The target is the aldehyde-activating protein from Alphaproteobacteria.

Target sequence: MGAAETSTGRCLCGAVQFELSAPPVMTLACHCTGCRRLTGSAYSVTGVYAKSAFAVTEGETVIGALHGEVRHHYCDRCKSWLFTQPPGAEVVNVRTTMLDDPPAAPPFVEIYTSRAFAWALIGAPHSYEEFPSPEAFPQLAAEFGARGD

Starting binder: GKYSSEELKEAKKLFMKEAEKVMPHLSEEEKEKRAKELWLYYLFMLYAYGDPEAEKELKKYLEQ

Modelled complex:
């Protein structure tokens, strides 16, 4: 490993802390109504990481109950939404806004722009009214990996 | 929702074909394994970031 690529993050109150030992495999802004309600914001900001690169290093999370089988992890003390991991997934979706040194670059893809407030569109390199098609997604993943963002 | 059971089968077929194109240096066995991993990742992302109504529809394809 050349440079150590360990990033750290935490909830608002600091009770839950985590580390990321590899860069994300994709970054997203999601404008869907669920994300707007979960964040209280115009969109969620997410980095997708291999599960093996992610570890909670301090504290414990609780599961938010509003999305059925999807496991949204929160700090129970301050209610920060930290990451999402559905059962059986080998990835974790991390709220990169919770990183101590968050990425300077905007998300690579924005999705559910059909639900976006027009003033909140970020102009991501790739933009979808809903979600990338099955034939498009592998190309997006390859393009993101080649950029190193 | 977004995909019927039959549409999801077709979507998977298209996904697998495209995924193999971006892995030209892997053996056929490795391509198949990696493409399946990428497909599960795509399903996870579709499920995790979908509209709540879309999540209801997609659950039948991701869980028992």
């Amino acid at each position: 490993m050349g440079a150590a690529e360990t990033s750290t993050g935490r909830c608002l109150c600091g009770a839950v802390q985590f580390e990321l030992s590899a860069p994300p495999v994709m970054t997203l802004a999601c404008h869907c109504t669920g994300c707007r309600r979960l964040t209280g914001s115009a969109y969620s900001v997410t980095g997708v990481y291999a599960k093996s690169a992610f570890a909670v290093t301090e504290g414990e999370t609780v599961i938010g109950a509003l999305h059925g089988e999807v496991r949204h992890h929160y700090c129970d003390r301050c209610k920060s939404w930290l990451f999402t991991q559905p059962p059986g997934a080998e990835v974790v979706n991390v709220r990169t806004t919770m990183l101590d040194d968050p990425p300077a670059a905007p998300p690579f893809v924005e999705i559910y722009t059909s639900r976006a407030f027009a003033w909140a569109l970020i102009g991501a390199p790739h933009s979808y009214e809903e979600f990338p098609s099955p034939e498009a997604f592998p190309q997006l993943a390859a393009e993101f990996g080649a950029r190193g963002d | 929702g977004k995909y019927s059971s039959e549409e999801l089968k077709e979507a998977k077929k298209l996904f697998m074909k495209e995924a193999e194109k971006v892995m030209p240096h892997l053996s056929e066995e490795e391509k198949e394994k990696r493409a399946k991993e990428l497909w599960l990742y795509y399903l996870f992302m579709l499920y995790a970031y979908g509209d709540p109504e879309a999540e209801k529809e997609l659950k039948k394809y991701l869980e028992q």

Every structure and binding outcome described here was computed, and none was measured.

## Trial 1: Y3W and F15D

The replacements Y3W and F15D were predicted to underperform the starting design by a wide margin. Binder Y3, in the N-terminal loop, had rested on target P134, and F15, in helix 1, had covered target P134, F137 and P138. The variant had no reliable pose. Putting a charged aspartate against those nonpolar rings would plausibly be costly, though the bulkier W3 may also have contributed. The starting design remained the incumbent.

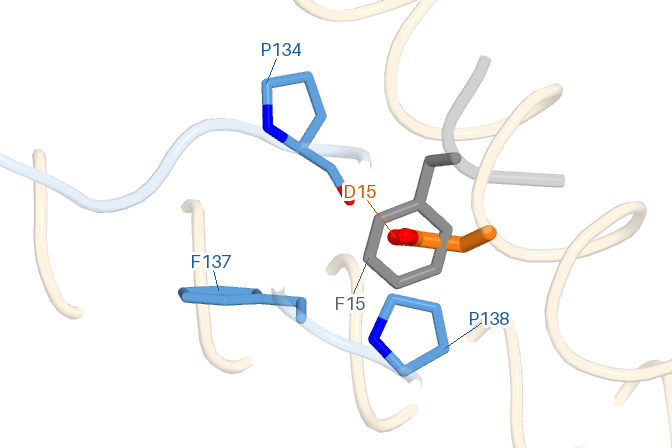
F15D beside target P134, F137 and P138, with the old side chain in gray, the new one in orange and target residues in blue. The close-ups each come from a single predicted structure, whose polar contacts are dashed; only those that persist from model to model count as bonds in the text.

## Trial 2: A48I and Y49I

The A48I and Y49I variant showed better predicted binding and became the incumbent. In binder helix 2, A48 had only grazed target V70, whereas the longer isoleucine settled against it. Next door, Y49 had touched target C30 and I111, and I49 lay against target Y112 and F131 instead. Branched hydrocarbon side chains suit such nonpolar partners, but the gain could not be assigned to either replacement.

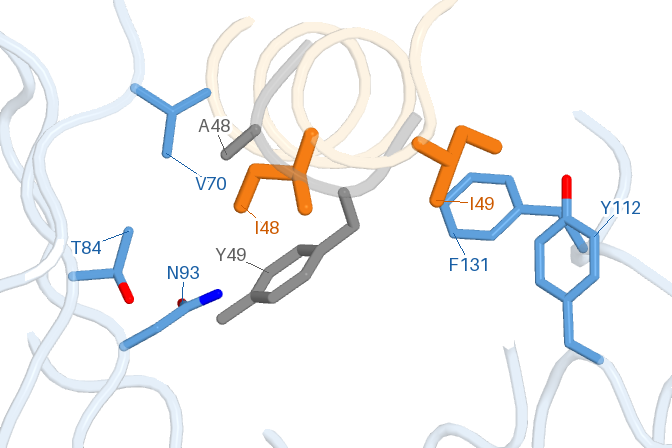
Y49I and A48I near target V70, Y112 and F131, with the old binder laid onto the new pose.

## Trial 3: L14I

With L14I, predicted affinity improved over the incumbent, and the replacement was kept. In binder helix 1, leucine had contacted target E135, and isoleucine reached target P134 as well. Elsewhere, binder F44 gained contact with target V70. Better nonpolar packing apparently outweighed the drawbacks: binder Y47 lost a hydrogen bond to the target V70 backbone, and binder E18 came close to the like charge of target E135.

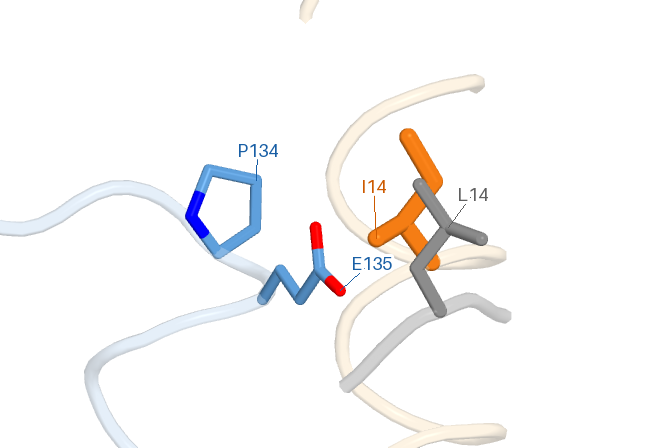
L14I beside target P134 and E135.

## Trial 4: K2R

The replacement K2R was predicted to roughly match the incumbent, which stayed in place. Binder K2 had formed a salt bridge with target E130 in the starting design, but by now only brushed it. Arginine kept the positive charge and found no steady partner, suggesting that this loop position contributed little. Binder E18 no longer sat close to target E135, with no evident benefit.

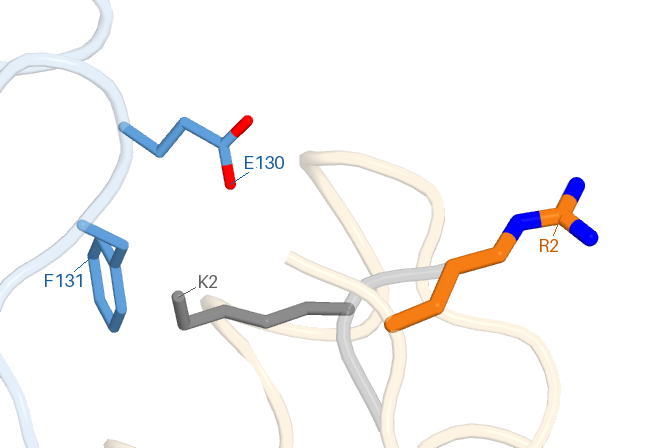
K2R near target E130 and F131.

## Trial 5: Y3F and F15L

The Y3F and F15L variant showed essentially unchanged predicted binding and was not adopted. Binder Y3 had been only marginally in touch with target P134, and F3 made no lasting contact. L15 covered target P134, F137 and P138 just as phenylalanine had. Read alongside trial 1, this suggested that position 15 needed a hydrophobic side chain, though not necessarily an aromatic one.

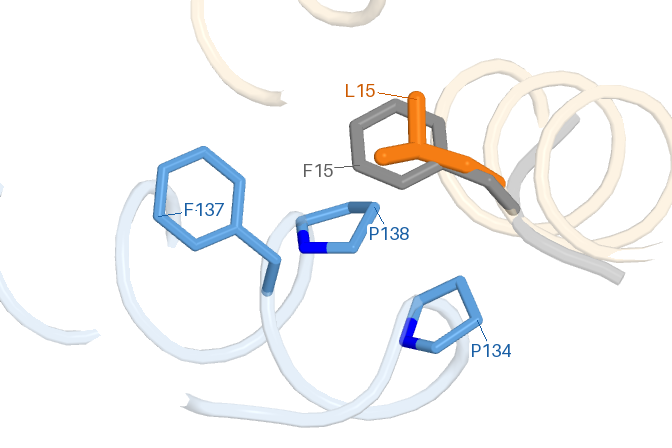
F15L against target P134, F137 and P138.

## Trial 6: K2D and L46F

With K2D and L46F, predicted affinity declined sharply from the incumbent, and both were dropped. D2 lost the binder's faint contact with target E130. In helix 2, F46 met target F131 as leucine had, but the pose shifted. Despite new contacts elsewhere, binder Y41 lost its hydrogen bond to target N93, and binder Y42 came away from F131. The larger ring may have disturbed the fit, or aspartate may have been repelled by E130.

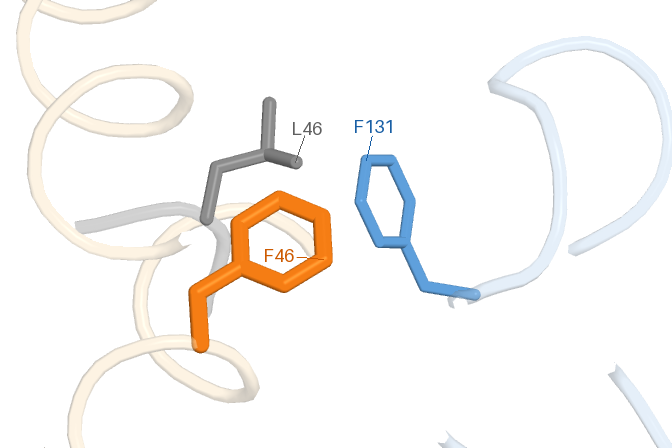
L46F beside target F131.

## Trial 7: A19F and V22W

The replacements A19F and V22W were predicted to underperform the incumbent badly and were discarded. These binder helix 1 positions faced a target helix, with A19 against P138 and V22 against P138, Q139 and A142. F19 hardly reached P138, and W22 kept only Q139 and A142. Binder L38 also lost target P138, although binder M23 gained target A142. Together, the big rings probably propped apart surfaces that smaller side chains had let close.

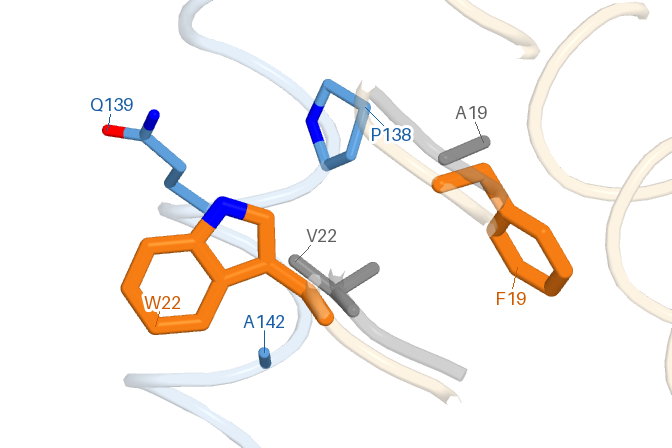
V22W and A19F facing target P138, Q139 and A142.

## Trial 8: Y42K and F44Y

The Y42K and F44Y variant showed far poorer predicted binding, so the incumbent stood. In binder helix 2, Y42 had nestled among target F131, S133, P134 and F137 while hydrogen bonding to the P132 backbone. Binder F44 had lain against target V70, T84 and P86. No dependable pose emerged for the variant. Both replacements brought polarity to largely nonpolar sites, and the charged lysine seemed the likelier problem, though it was not tested alone.

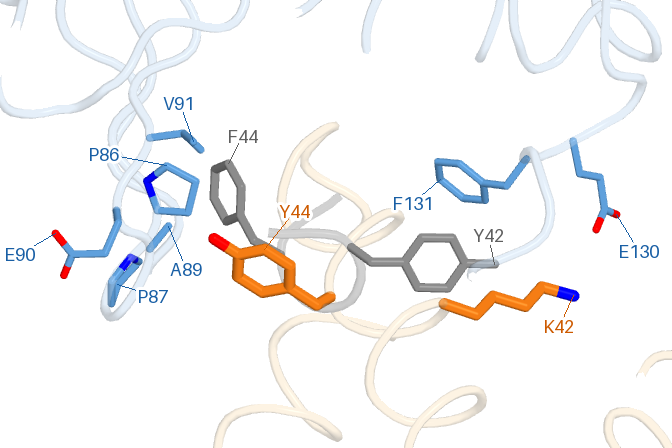
F44Y and Y42K with target residues including P86, P87, V91 and F131.

## Trial 9: K2R and L46F

With K2R and L46F, predicted affinity fell steeply, and neither was carried forward. Binder R2 formed a salt bridge with target E130, and F46 stayed on target F131. Binder F44 and M45 gained contacts, but hydrogen bonds from binder Y41 to target N93 and binder E18 to target Q139 disappeared. Since K2R alone had been neutral, L46F was the likely cause. As in trial 6, the extra bulk seemed to unsettle Y41.

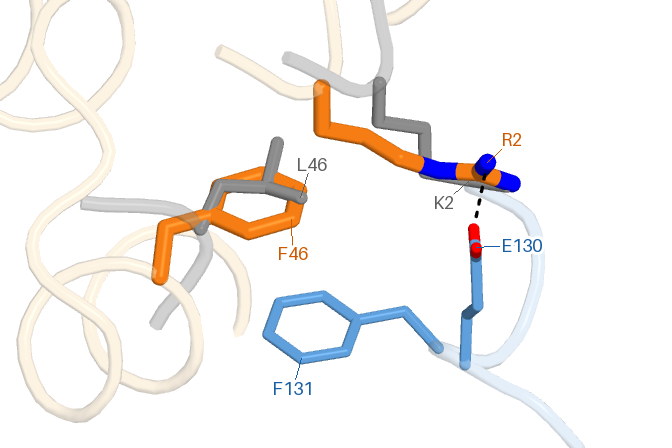
L46F and K2R beside target F131 and E130.

## Trial 10: L38E and K59R

The replacements L38E and K59R were predicted to underperform the incumbent heavily and were set aside. Binder L38, in helix 2, had leaned on target P138, and K59, in helix 3, had touched target E69. The variant could not be placed with confidence. K59R preserved the charge, whereas L38E introduced one beside a nonpolar proline, making it the more plausible, though unproven, culprit.

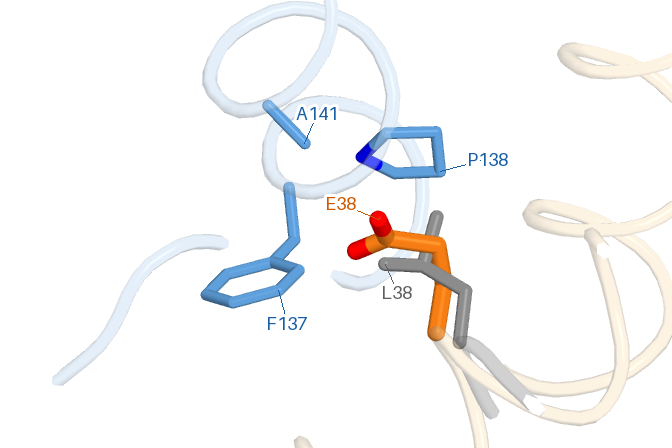
L38E near target F137, P138 and A141, with the variant laid onto the earlier design's pose.

## Trial 11: K2R and E20K

The K2R and E20K variant showed better predicted binding and took over as incumbent. R2 gave up the binder's slight contact with target E130, and position 20, in helix 1, had no steady target partner before or after. Binder E18 moved away from target E135, but that had also happened with the neutral K2R alone. The comparison pointed to E20K, perhaps through overall charge or helix stability, although the contacts did not explain the gain.

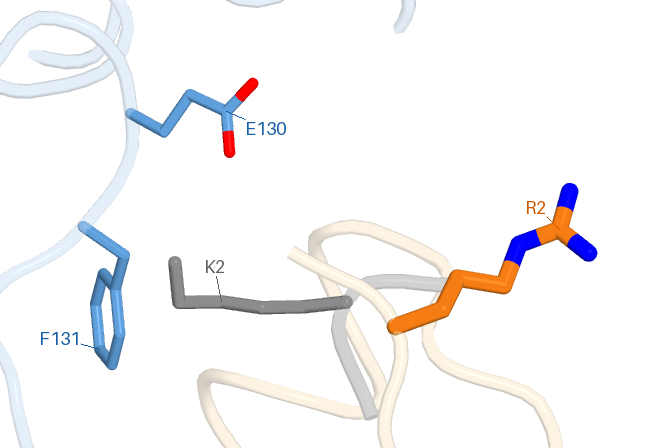
K2R near target E130 and F131.

## Trial 12: A11L and I14R

With A11L and I14R, predicted affinity declined, and the incumbent was retained. In binder helix 1, L11 touched target P134 as alanine had. R14 kept isoleucine's contacts with target P134 and E135 and added a salt bridge to E135, while binder Y47 stopped resting against target E69. Exposed salt bridges often yield little because water competes for both charges, and leucine may have crowded P134, but the contacts left the cause unclear.

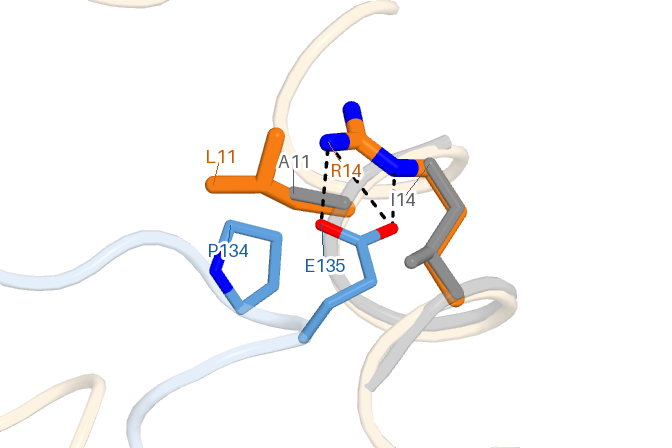
I14R and A11L beside target P134 and E135.

## Trial 13: E37K and Y61E

The replacements E37K and Y61E were predicted to outperform the incumbent, and both were adopted. In binder helix 2, E37 had lacked a steady partner, whereas K37 lay against target E90. Position 61, in helix 3, stayed out of contact. Binder Y41 gained target P86, while binder V22 lost target Q139 and binder Y47 lost target E69. A positive charge should suit E90 better than a negative one, although Y61E might have helped indirectly.

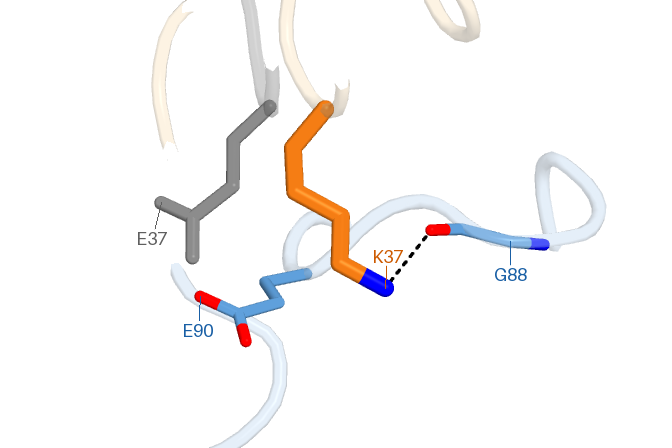
E37K near target G88 and E90.

## Trial 14: I49Y

The I49Y variant showed poorer predicted binding and was not kept. Restoring the binder's original tyrosine preserved isoleucine's contacts with target Y112 and F131 and added C30, C32 and I111. Touching more of the target was therefore no guarantee of a better design. The large ring may have fitted awkwardly, or its hydroxyl may have been shielded from water without a hydrogen bond in return.

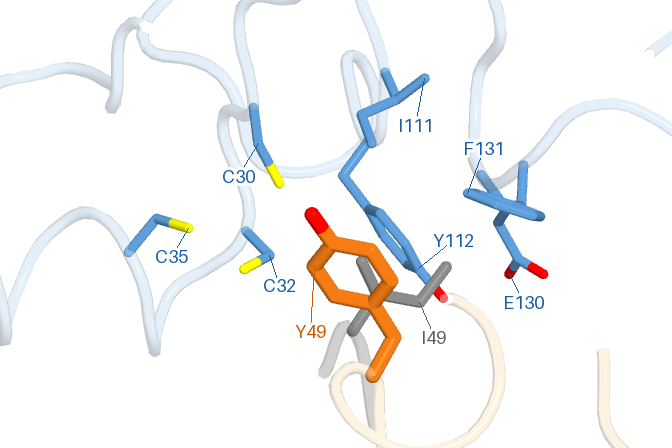
I49Y among target C30, C32, I111, Y112 and F131.

## Trial 15: R34E and I49L

With R34E and I49L, predicted affinity improved, giving a new incumbent. Binder position 34, in helix 2, had no steady target contact in either form. L49 held on to target Y112 and F131 and reached C32, while binder I48 gained target H67. Leucine favors helices more than isoleucine does and may have filled the site without tyrosine's bulk, but R34E could share the credit.

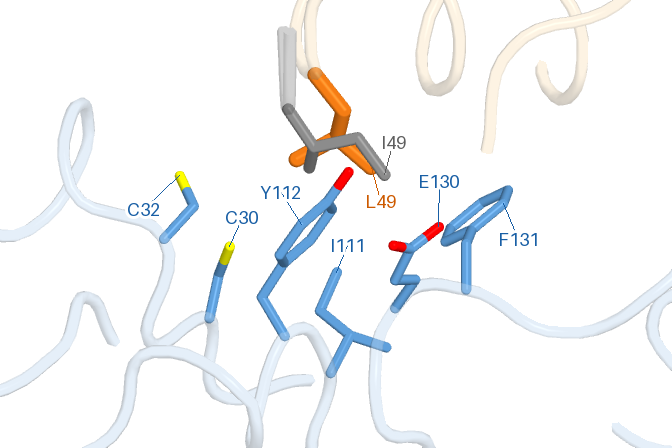
I49L among target C32, Y112 and F131.

## Trial 16: K37Q and L38Q

The replacements K37Q and L38Q were predicted to perform about as well as the incumbent, which was retained. Binder Q37 kept lysine's contact with target E90, added A89, and hydrogen bonded to the backbone of G88 and E90. Binder L38 had sat against target F137 and P138, but Q38 only skimmed P138 and A141. The new hydrogen bonds may have offset the lost packing, or both changes may have mattered little.

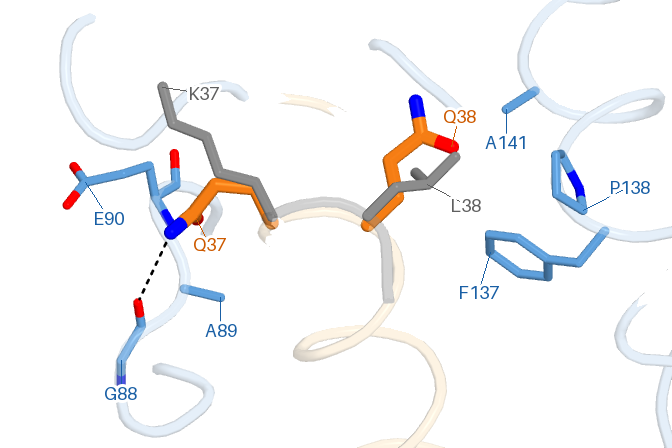
K37Q and L38Q near target G88, A89, E90, F137, P138 and A141.

## Trial 17: Y42M

The Y42M variant showed poorer predicted binding and was not adopted. Methionine kept tyrosine's contacts with target F131, P134 and F137, but lost S133 and the hydrogen bond to the P132 backbone. Binder E18 also slipped off target P138. Hydrophobicity alone seemed insufficient here, since tyrosine offered both a flat ring and a hydroxyl, a combination the lysine of trial 8 had also lacked.

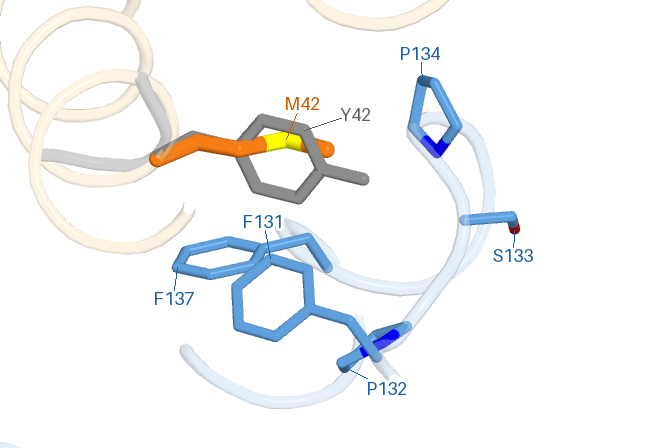
Y42M against target F131, P132, S133, P134 and F137.

## The resulting design

The best design was the incumbent from trial 15, which carried K2R, L14I, E20K, R34E, E37K, A48I, Y49L and Y61E. It was predicted to bind far better than the starting design, with a confidently modelled interface.

Final binder: GRYSSEELKEAKKIFMKEAKKVMPHLSEEEKEKEAKKLWLYYLFMLYILGDPEAEKELKKELEQ

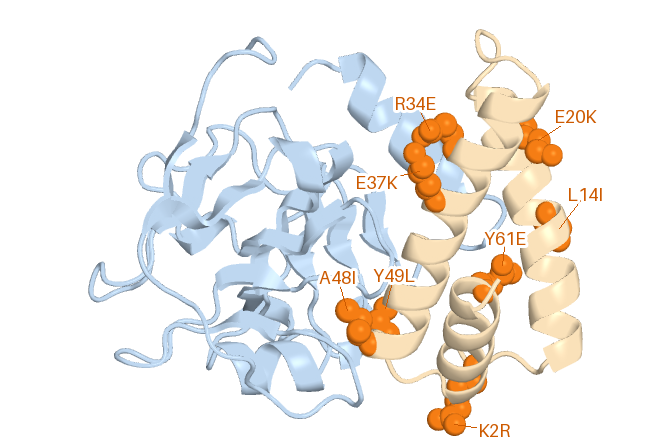
The whole final complex, with the target in pale blue, the binder in pale orange and side chains that differ from the start as orange spheres.

## What this target wants

The predictions favored close, mostly nonpolar coverage of the target stretch from F131 to A142. Binder helix 1 supplied isoleucine at 14, phenylalanine or leucine at 15, and small side chains at 11, 19 and 22. In helix 2, tyrosine was preferred at 42, where it combined packing with a backbone hydrogen bond. Binder L38 covered target F137 and P138, and binder M45 and L46 met target F131.

The rest of helix 2 extended the interface. Binder Y41, never replaced, lay against target V48, P86, V91 and F137 and hydrogen bonded to N93. Binder F44, Y47 and I48 gathered around target V70. At binder position 49, the predictions favored leucine or isoleucine over tyrosine. Position 37, facing target E90, carried lysine or glutamine in the designs that fared best.

The predictions disfavored large rings at binder position 46 and at the 19 and 22 pair. Variants with a charge at 15, 38 or 42 also fared very poorly, though each carried a second replacement. New salt bridges to target E130 or E135 did not rescue the variants that formed them, so the predictions favored getting the size and shape of the nonpolar side chains to fit before adding charge pairs.